Q: The starting design is an 88-residue helical minibinder against a DUF4440 domain-containing protein from Actinomycetes.

Target: MATLELHTLINLEHAGWDALCSSRGADFYGQLMADDGVMILVNGAVLDRAAVQTSLNGAPAWDSYTITDERLIPAGPGAATLVYRAHARRGNEPPFDSIMSSTYAEIEGSPRLTVYQQTTTTH

Starting binder: SELSPRERQRLIRQAKRDLRRVQRRAGKDSKEDLRKIARRALRLLKRAMPPFAKVVDRYMRQLERAKNKKELLRVVEAALEAARGMPI

A model of the two together, with the target as the first chain:
Amino acid sequence: MATLELHTLINLEHAGWDALCSSRGADFYGQLMADDGVMILVNGAVLDRAAVQTSLNGAPAWDSYTITDERLIPAGPGAATLVYRAHARRGNEPPFDSIMSSTYAEIEGSPRLTVYQQTTTTH
Amino acid sequence: SELSPRERQRLIRQAKRDLRRVQRRAGKDSKEDLRKIARRALRLLKRAMPPFAKVVDRYMRQLERAKNKKELLRVVEAALEAARGMPI
């Protein structure tokens, strides 16, 4: 499953965090998310693709991030979940630290994000 | 109805300032005065972040149920943490 291999998905997560660091997150996730994809945030919000774009439009950029402990979990033909730890900093806010779960499906030959879930490490 | 990104961020900042003010004034203001400030802040968040309305409504219910300052401050802290963890 070359489209959903570990390094491909790791590179997509880096591209997403890079976009969040440069205020391009709305465009990036607007293109990457599947039509019925969702983001599940640490605050309990569940956002569809349009809500993700609205929320990211004008949002303050992250200053920096790291991705560690990457692990690929196959989910059947044409689907896989990448699990990793994200640590990110933004201004004077306390750091964001989360175990991330990003599920991708191959749709028309490309990986599309179906579920993006944040799980807090601090509660 | 629709706020510009700049207006949205201004309201979010104001709401965070009001919630932090509740924390600073906890030893000086009455429970009901603190609740009024927190309620206003949560209304600002709901207006500024429509996709998060269900999350904000949950905190609003918890705020109205708070029986003492300790419970009220717990809701305020949770609301601040929730705002911190968003991609916005």

How does it sit?

A: Binder Pro5, Arg8 and Gln9, in helix 1, meet the target around Thr54, Asn57 and Gly58. The binder's loop residue Phe52 rests against target Leu41, Asn43, Ala45 and Leu47, and its terminal Ile88 against target Ser55 and Leu56. Every structure and outcome here is computed, not measured.

Q: The first round is K16L+E81D+M86V. Lys16 grazes target Glu93, Met86 grazes target Trp62 and Arg90, and Glu81 has no steady partner. Is predicted binding stronger or weaker?

A: Neither, so the start remains the incumbent, the design each round builds on. Val86's backbone hydrogen-bonds to target Arg90 while binder Ala82 loses its bond to target Asn43, perhaps an even trade.

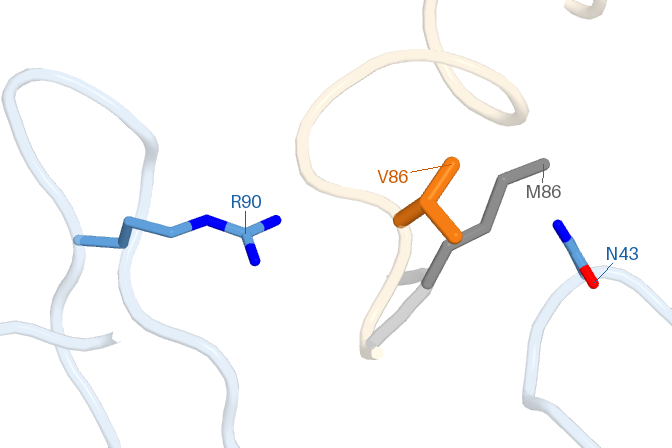
M86V near target Asn43 and Arg90, with the old side chain gray, the new orange and target residues blue. Only one of the repeated predictions is pictured each time, with dashes for its possible hydrogen bonds; the text counts only contacts that most of the models share.

Q: P87F replaces a tail proline that brushes target Leu41, Leu56, Trp62 and Arg90. Claim: it binds better. Agree or disagree?

A: Agree, it is predicted to, and becomes the incumbent. Phe87 lies against target Ala59 and Pro60, which probably offer its ring a nonpolar shelf.

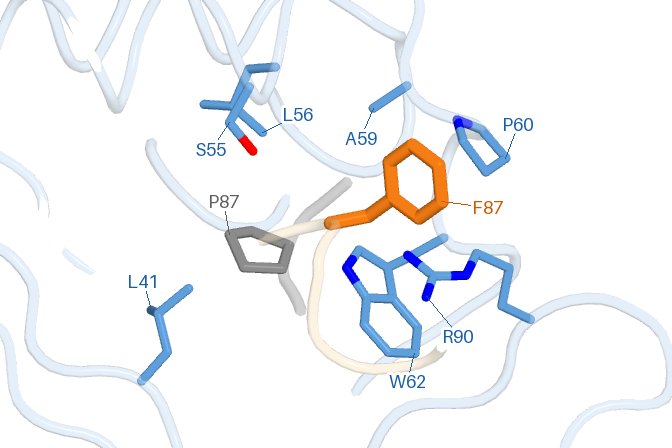
P87F with target Leu56, Ala59, Pro60 and Trp62.

Q: Loop residue Pro51 touches target Ala51 and Thr54, and Val55 in helix 3 touches target Ala45. Does P51A+V55N make the binder stickier?

A: No, far less sticky in prediction, with no reliable placement. Polar asparagine may suit target Ala45 poorly.

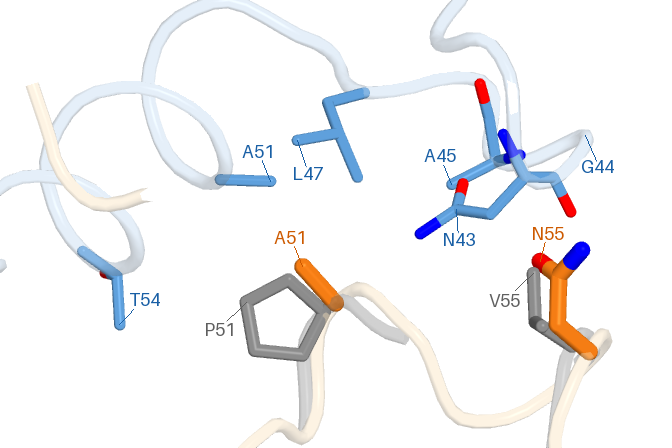
P51A+V55N overlaid on the earlier pose, near target Ala45, Ala51 and Thr54.

Q: Arg8 hydrogen-bonds to target Asn57's backbone, and Phe52 covers the patch around target Leu47. Does R8Y+F52I reduce binding?

A: Yes, predicted binding drops sharply, leaving the pose uncertain. Losing either arginine's bond or the ring's coverage could explain it.

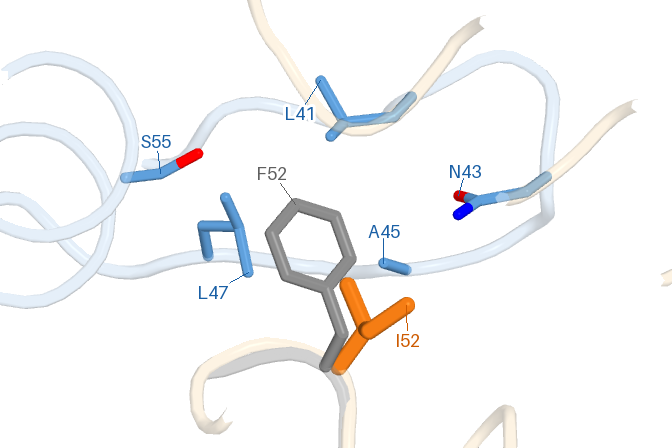
F52I with target Leu41, Asn43, Ala45 and Leu47.

Q: P51A+F87L alters the proline against target Ala51 and Thr54 and the ring against target Ala59 and Pro60. Stronger or weaker?

A: About equal, as modelled. The binder shifts, its Ala51 makes only faint contact, and Leu87 finds target Leu41 and Leu56. Tolerance of P51A here casts suspicion on V55N earlier.

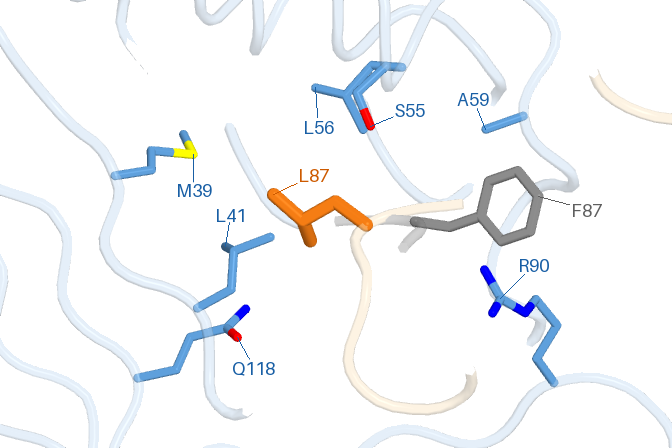
F87L with target Leu41, Leu56 and Ala59.

Q: F52L+G85W changes the ring on the target's Leu47 patch and a helix 4 glycine whose backbone bonds to target Asn43. Would you agree that it binds better?

A: No, it is predicted to bind worse. Trp85 reaches target Val42, Trp62 and Phe96, but Leu52 retains only target Leu47, a loss that may outweigh the gain.

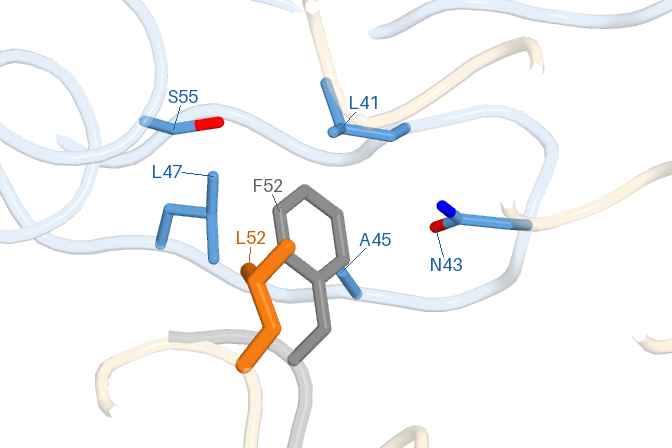
F52L with target Leu41, Ala45 and Leu47.

Q: F52Q+A78G+G85N revisits both positions and adds helix 4's Ala78, which has no steady contact. Is this stickier?

A: Yes, it is computed to be, and becomes the incumbent. Gln52 hydrogen-bonds to target Asn43 and Ser55 while still touching Ala45 and Leu47. Asn85 meets target Val42 and Asn43, and binder Lys16 gains a salt bridge to target Glu93. Glutamine plausibly suits the patch's polar rim, though no mutation earns sole credit.

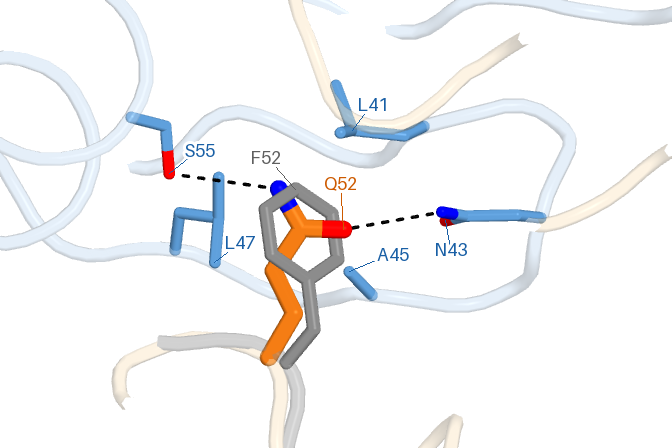
F52Q with target Asn43, Leu47 and Ser55.

Q: Phe87 sits on target Ala59 and Pro60. Does F87Y reduce binding?

A: No, predicted binding holds, and the incumbent stays. Tyrosine occupies the same shelf, its hydroxyl apparently adding little.

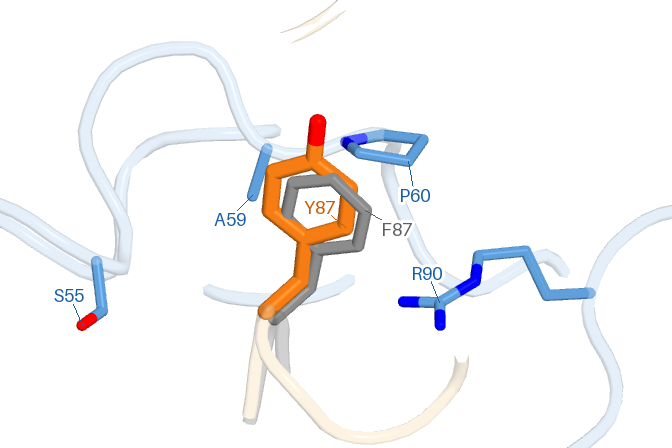
F87Y with target Ala59 and Pro60.

Q: Loop residue Met49 leans on target Ser55, and Gln52 bonds to target Asn43 and Ser55. Is M49K+Q52L stronger or weaker?

A: Far weaker in prediction, without a dependable pose. Leucine cannot make glutamine's hydrogen bonds, and lysine may bring an unpaired charge into the interface.

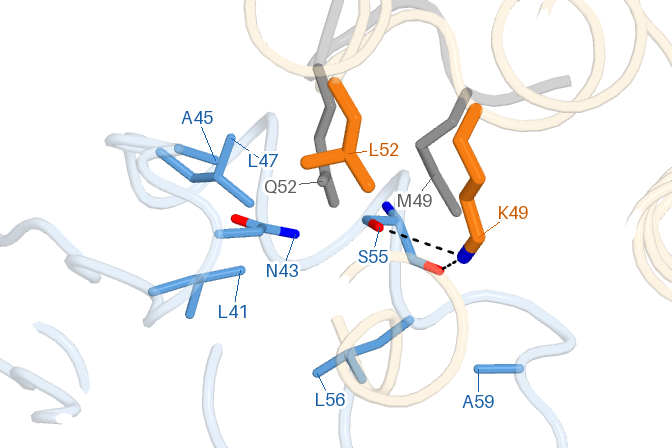
M49K+Q52L with target Asn43, Leu47 and Ser55.

Q: Gln9 contacts target Gly58 and Pro60, Pro51 meets target Ala51 and Thr54, and Met86 skims target Leu41, Asn43 and Ser55. Claim: Q9V+P51T+M86Y binds better. Agree?

A: Disagree; modelled binding is much worse. Thr51 gains a hydrogen bond to target Ser55, but Gln52 loses its own, Val9 lacks the bond to target Gly58, and Tyr86 hardly engages. The lost bonds may be responsible.

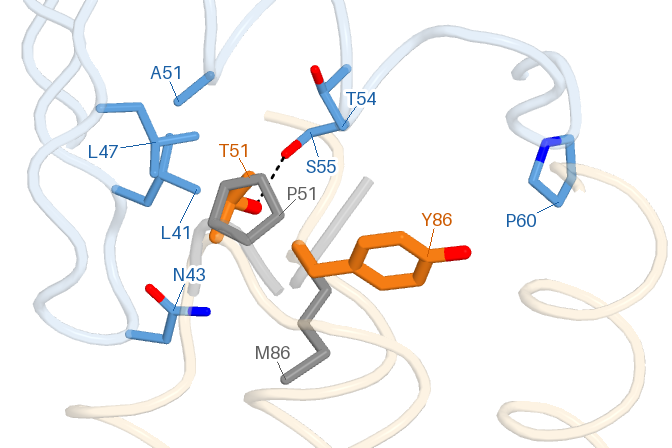
P51T+M86Y with target Asn43, Thr54 and Ser55.

Q: Val55 touches target Asn43 and Ala45, while Arg84 in helix 4 contacts target Arg90, Glu93 and Pro94. Does V55Q+R84H make it stickier?

A: No, predicted binding falls steeply, and no clear pose emerges. Glutamine may be too long or polar for valine's spot, and histidine lacks arginine's reach.

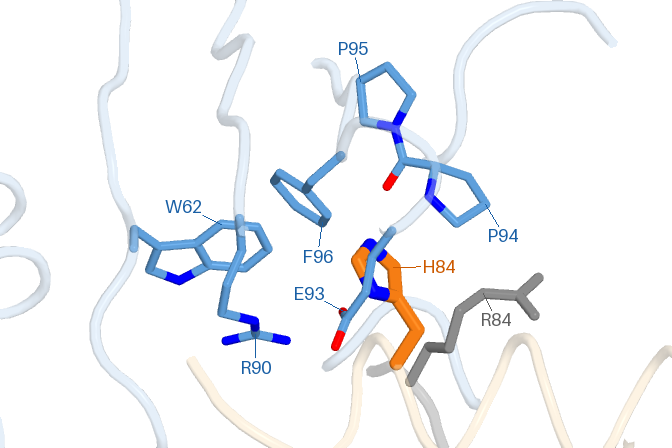
R84H with target Arg90, Glu93 and Pro94.

Q: Pro5 rests on target Asn57 and Gly58, Arg8 bonds to the target backbone at Thr54 and Asn57, and Ala82's backbone bonds to target Asn43. Does P5F+R8N+A82E reduce binding?

A: Yes, greatly, by prediction, and the placement is unresolved. Asparagine is probably too short to replace arginine, though added bulk or charge could also hurt.

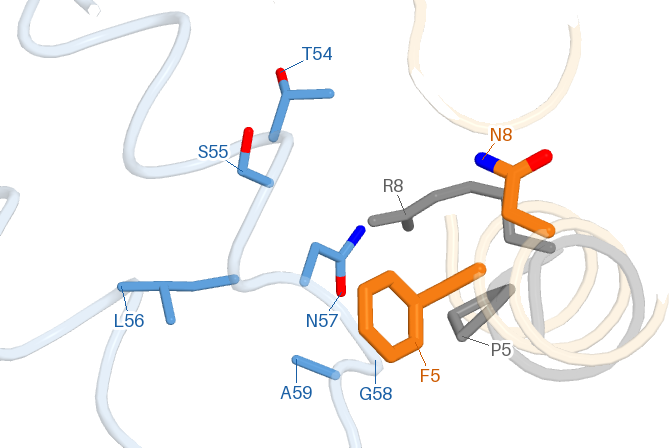
P5F+R8N overlaid on the earlier pose, near target Thr54, Asn57 and Gly58.

Q: R8Q+F87M changes that same arginine and the ring on target Ala59 and Pro60. Stronger or weaker?

A: Much weaker, as computed. Met87 keeps the shelf, but Gln8 only grazes target Thr54 and Gly58, and binder Arg84 loses contacts. Arg8's bonds again seem important, although their effect is not isolated.

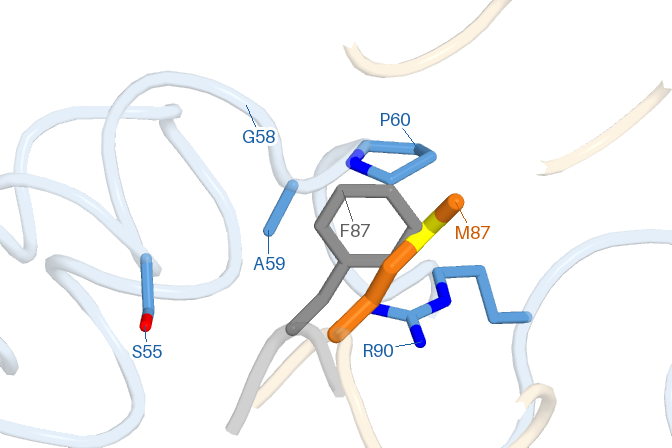
F87M with target Ala59, Pro60 and Arg90.

Q: Val55 meets target Asn43 and Ala45, and Ile88 now nestles among target Met39, Leu41, Val52 and Leu56. Suppose I claim V55W+I88D binds better?

A: I disagree; the prediction is far worse, with no trustworthy pose. Burying aspartate in that hydrophobic pocket is probably costly, and tryptophan may crowd its site.

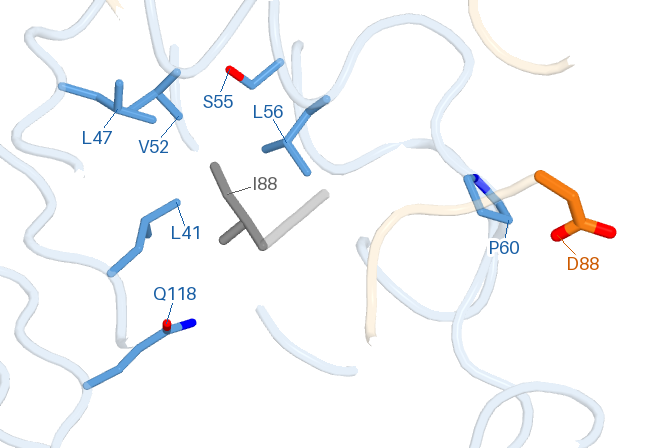
I88D overlaid on the earlier pose, near target Leu41, Val52 and Leu56.

Q: Pro51 touches target Ala51 and Thr54, and helix 4's Glu81 now hydrogen-bonds to target His123. Is P51E+E81F stickier?

A: Yes, stickier in prediction, making it the incumbent. Glu51 lies against target Ala51 and Ser55, and Phe81 against target Val42 and His123. The backbones of binder Phe87 and Ile88 gain bonds to target Arg90. The new ring may bury more nonpolar surface, but either mutation could drive the gain.

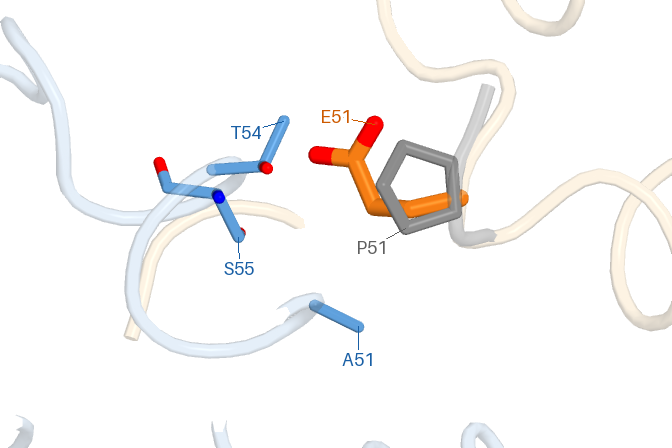
P51E with target Ala51, Thr54 and Ser55.

Q: Ile88 occupies the hydrophobic pocket, its backbone bonded to target Trp62 and Arg90. Does I88N reduce binding?

A: Yes, the predicted loss is large, and no convincing pose remains. Asparagine is similar in size, so this lone mutation suggests the pocket needs a nonpolar occupant.

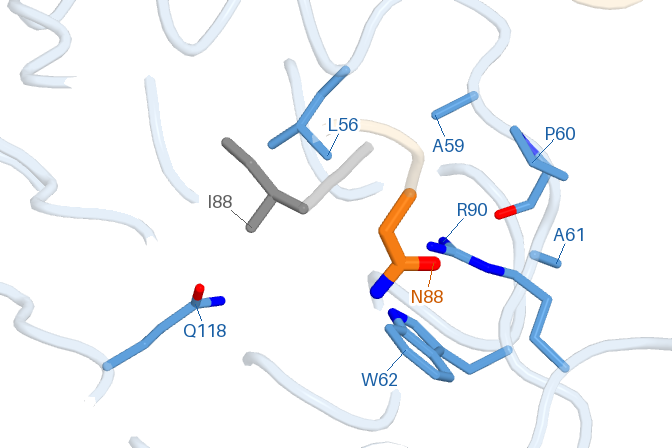
I88N overlaid on the earlier pose, near target Leu56, Trp62 and Arg90.

Q: Gln9 bonds to target Gly58's backbone and touches target Pro60. Is Q9K stronger or weaker?

A: Neither, as modelled, so Gln9 stays. Lysine keeps the Pro60 contact without the hydrogen bond, suggesting that bond is dispensable.

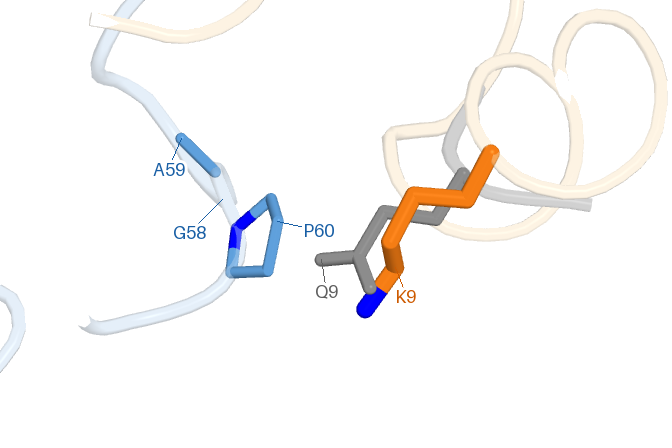
Q9K with target Gly58, Ala59 and Pro60.

Q: R58K+I88F changes a helix 3 arginine that brushes target Asn43 and Gly44, plus the pocket's isoleucine. Claim: it binds better. Agree or disagree?

A: Agree, predicted binding improves, and it becomes the incumbent. Phe88 keeps the pocket contacts and adds target Leu47 and Ser55, while binder Glu51 and Gln52 gain hydrogen bonds to that serine. Lys58 has no steady partner, so a better-filled pocket is the likelier cause.

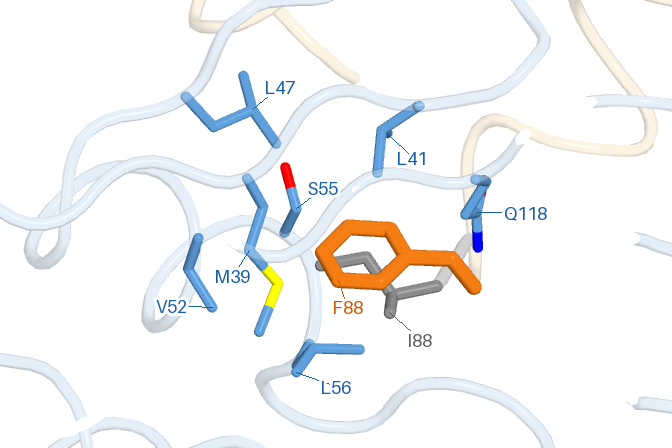
I88F with target Met39, Leu41, Leu47, Val52 and Leu56.

Q: Which design is best overall?

A: The one carrying P51E+F52Q+R58K+A78G+E81F+G85N+P87F+I88F, predicted to bind far better than the start, with a confidently modelled interface.

Final binder: SELSPRERQRLIRQAKRDLRRVQRRAGKDSKEDLRKIARRALRLLKRAMPEQAKVVDKYMRQLERAKNKKELLRVVEGALFAARNMFF

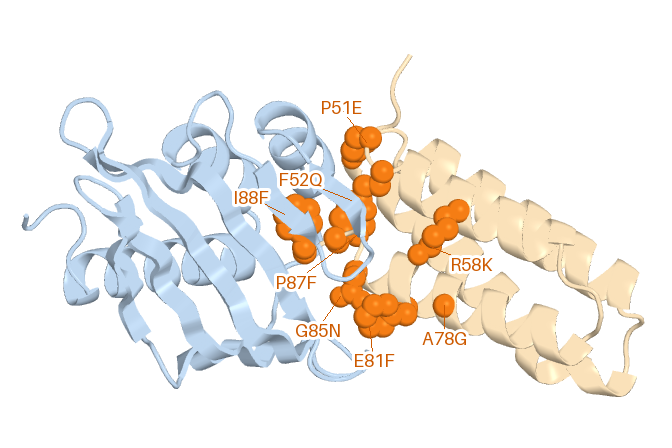
The final complex, with the target pale blue, the binder pale orange and side chains that differ from the start as orange spheres.

Q: What does this target want from a binder?

A: The predictions favor a hydrophobic tail, with Phe88 in the pocket around target Leu41 and Leu56, and an aromatic ring at 87 on target Ala59 and Pro60, though leucine is tolerated there in a shifted pose. They favor hydrogen-bonding side chains at binder 51 and 52, facing target Ser55 and Asn43, and Phe81 beside target Val42 and His123, although those arrive alongside other mutations.

They also favor keeping binder Arg8 against the target backbone and compact Val55 against target Ala45, since every combination replacing either fares far worse. Avoid asparagine or aspartate at binder 88 and, less certainly, leucine or isoleucine at 52.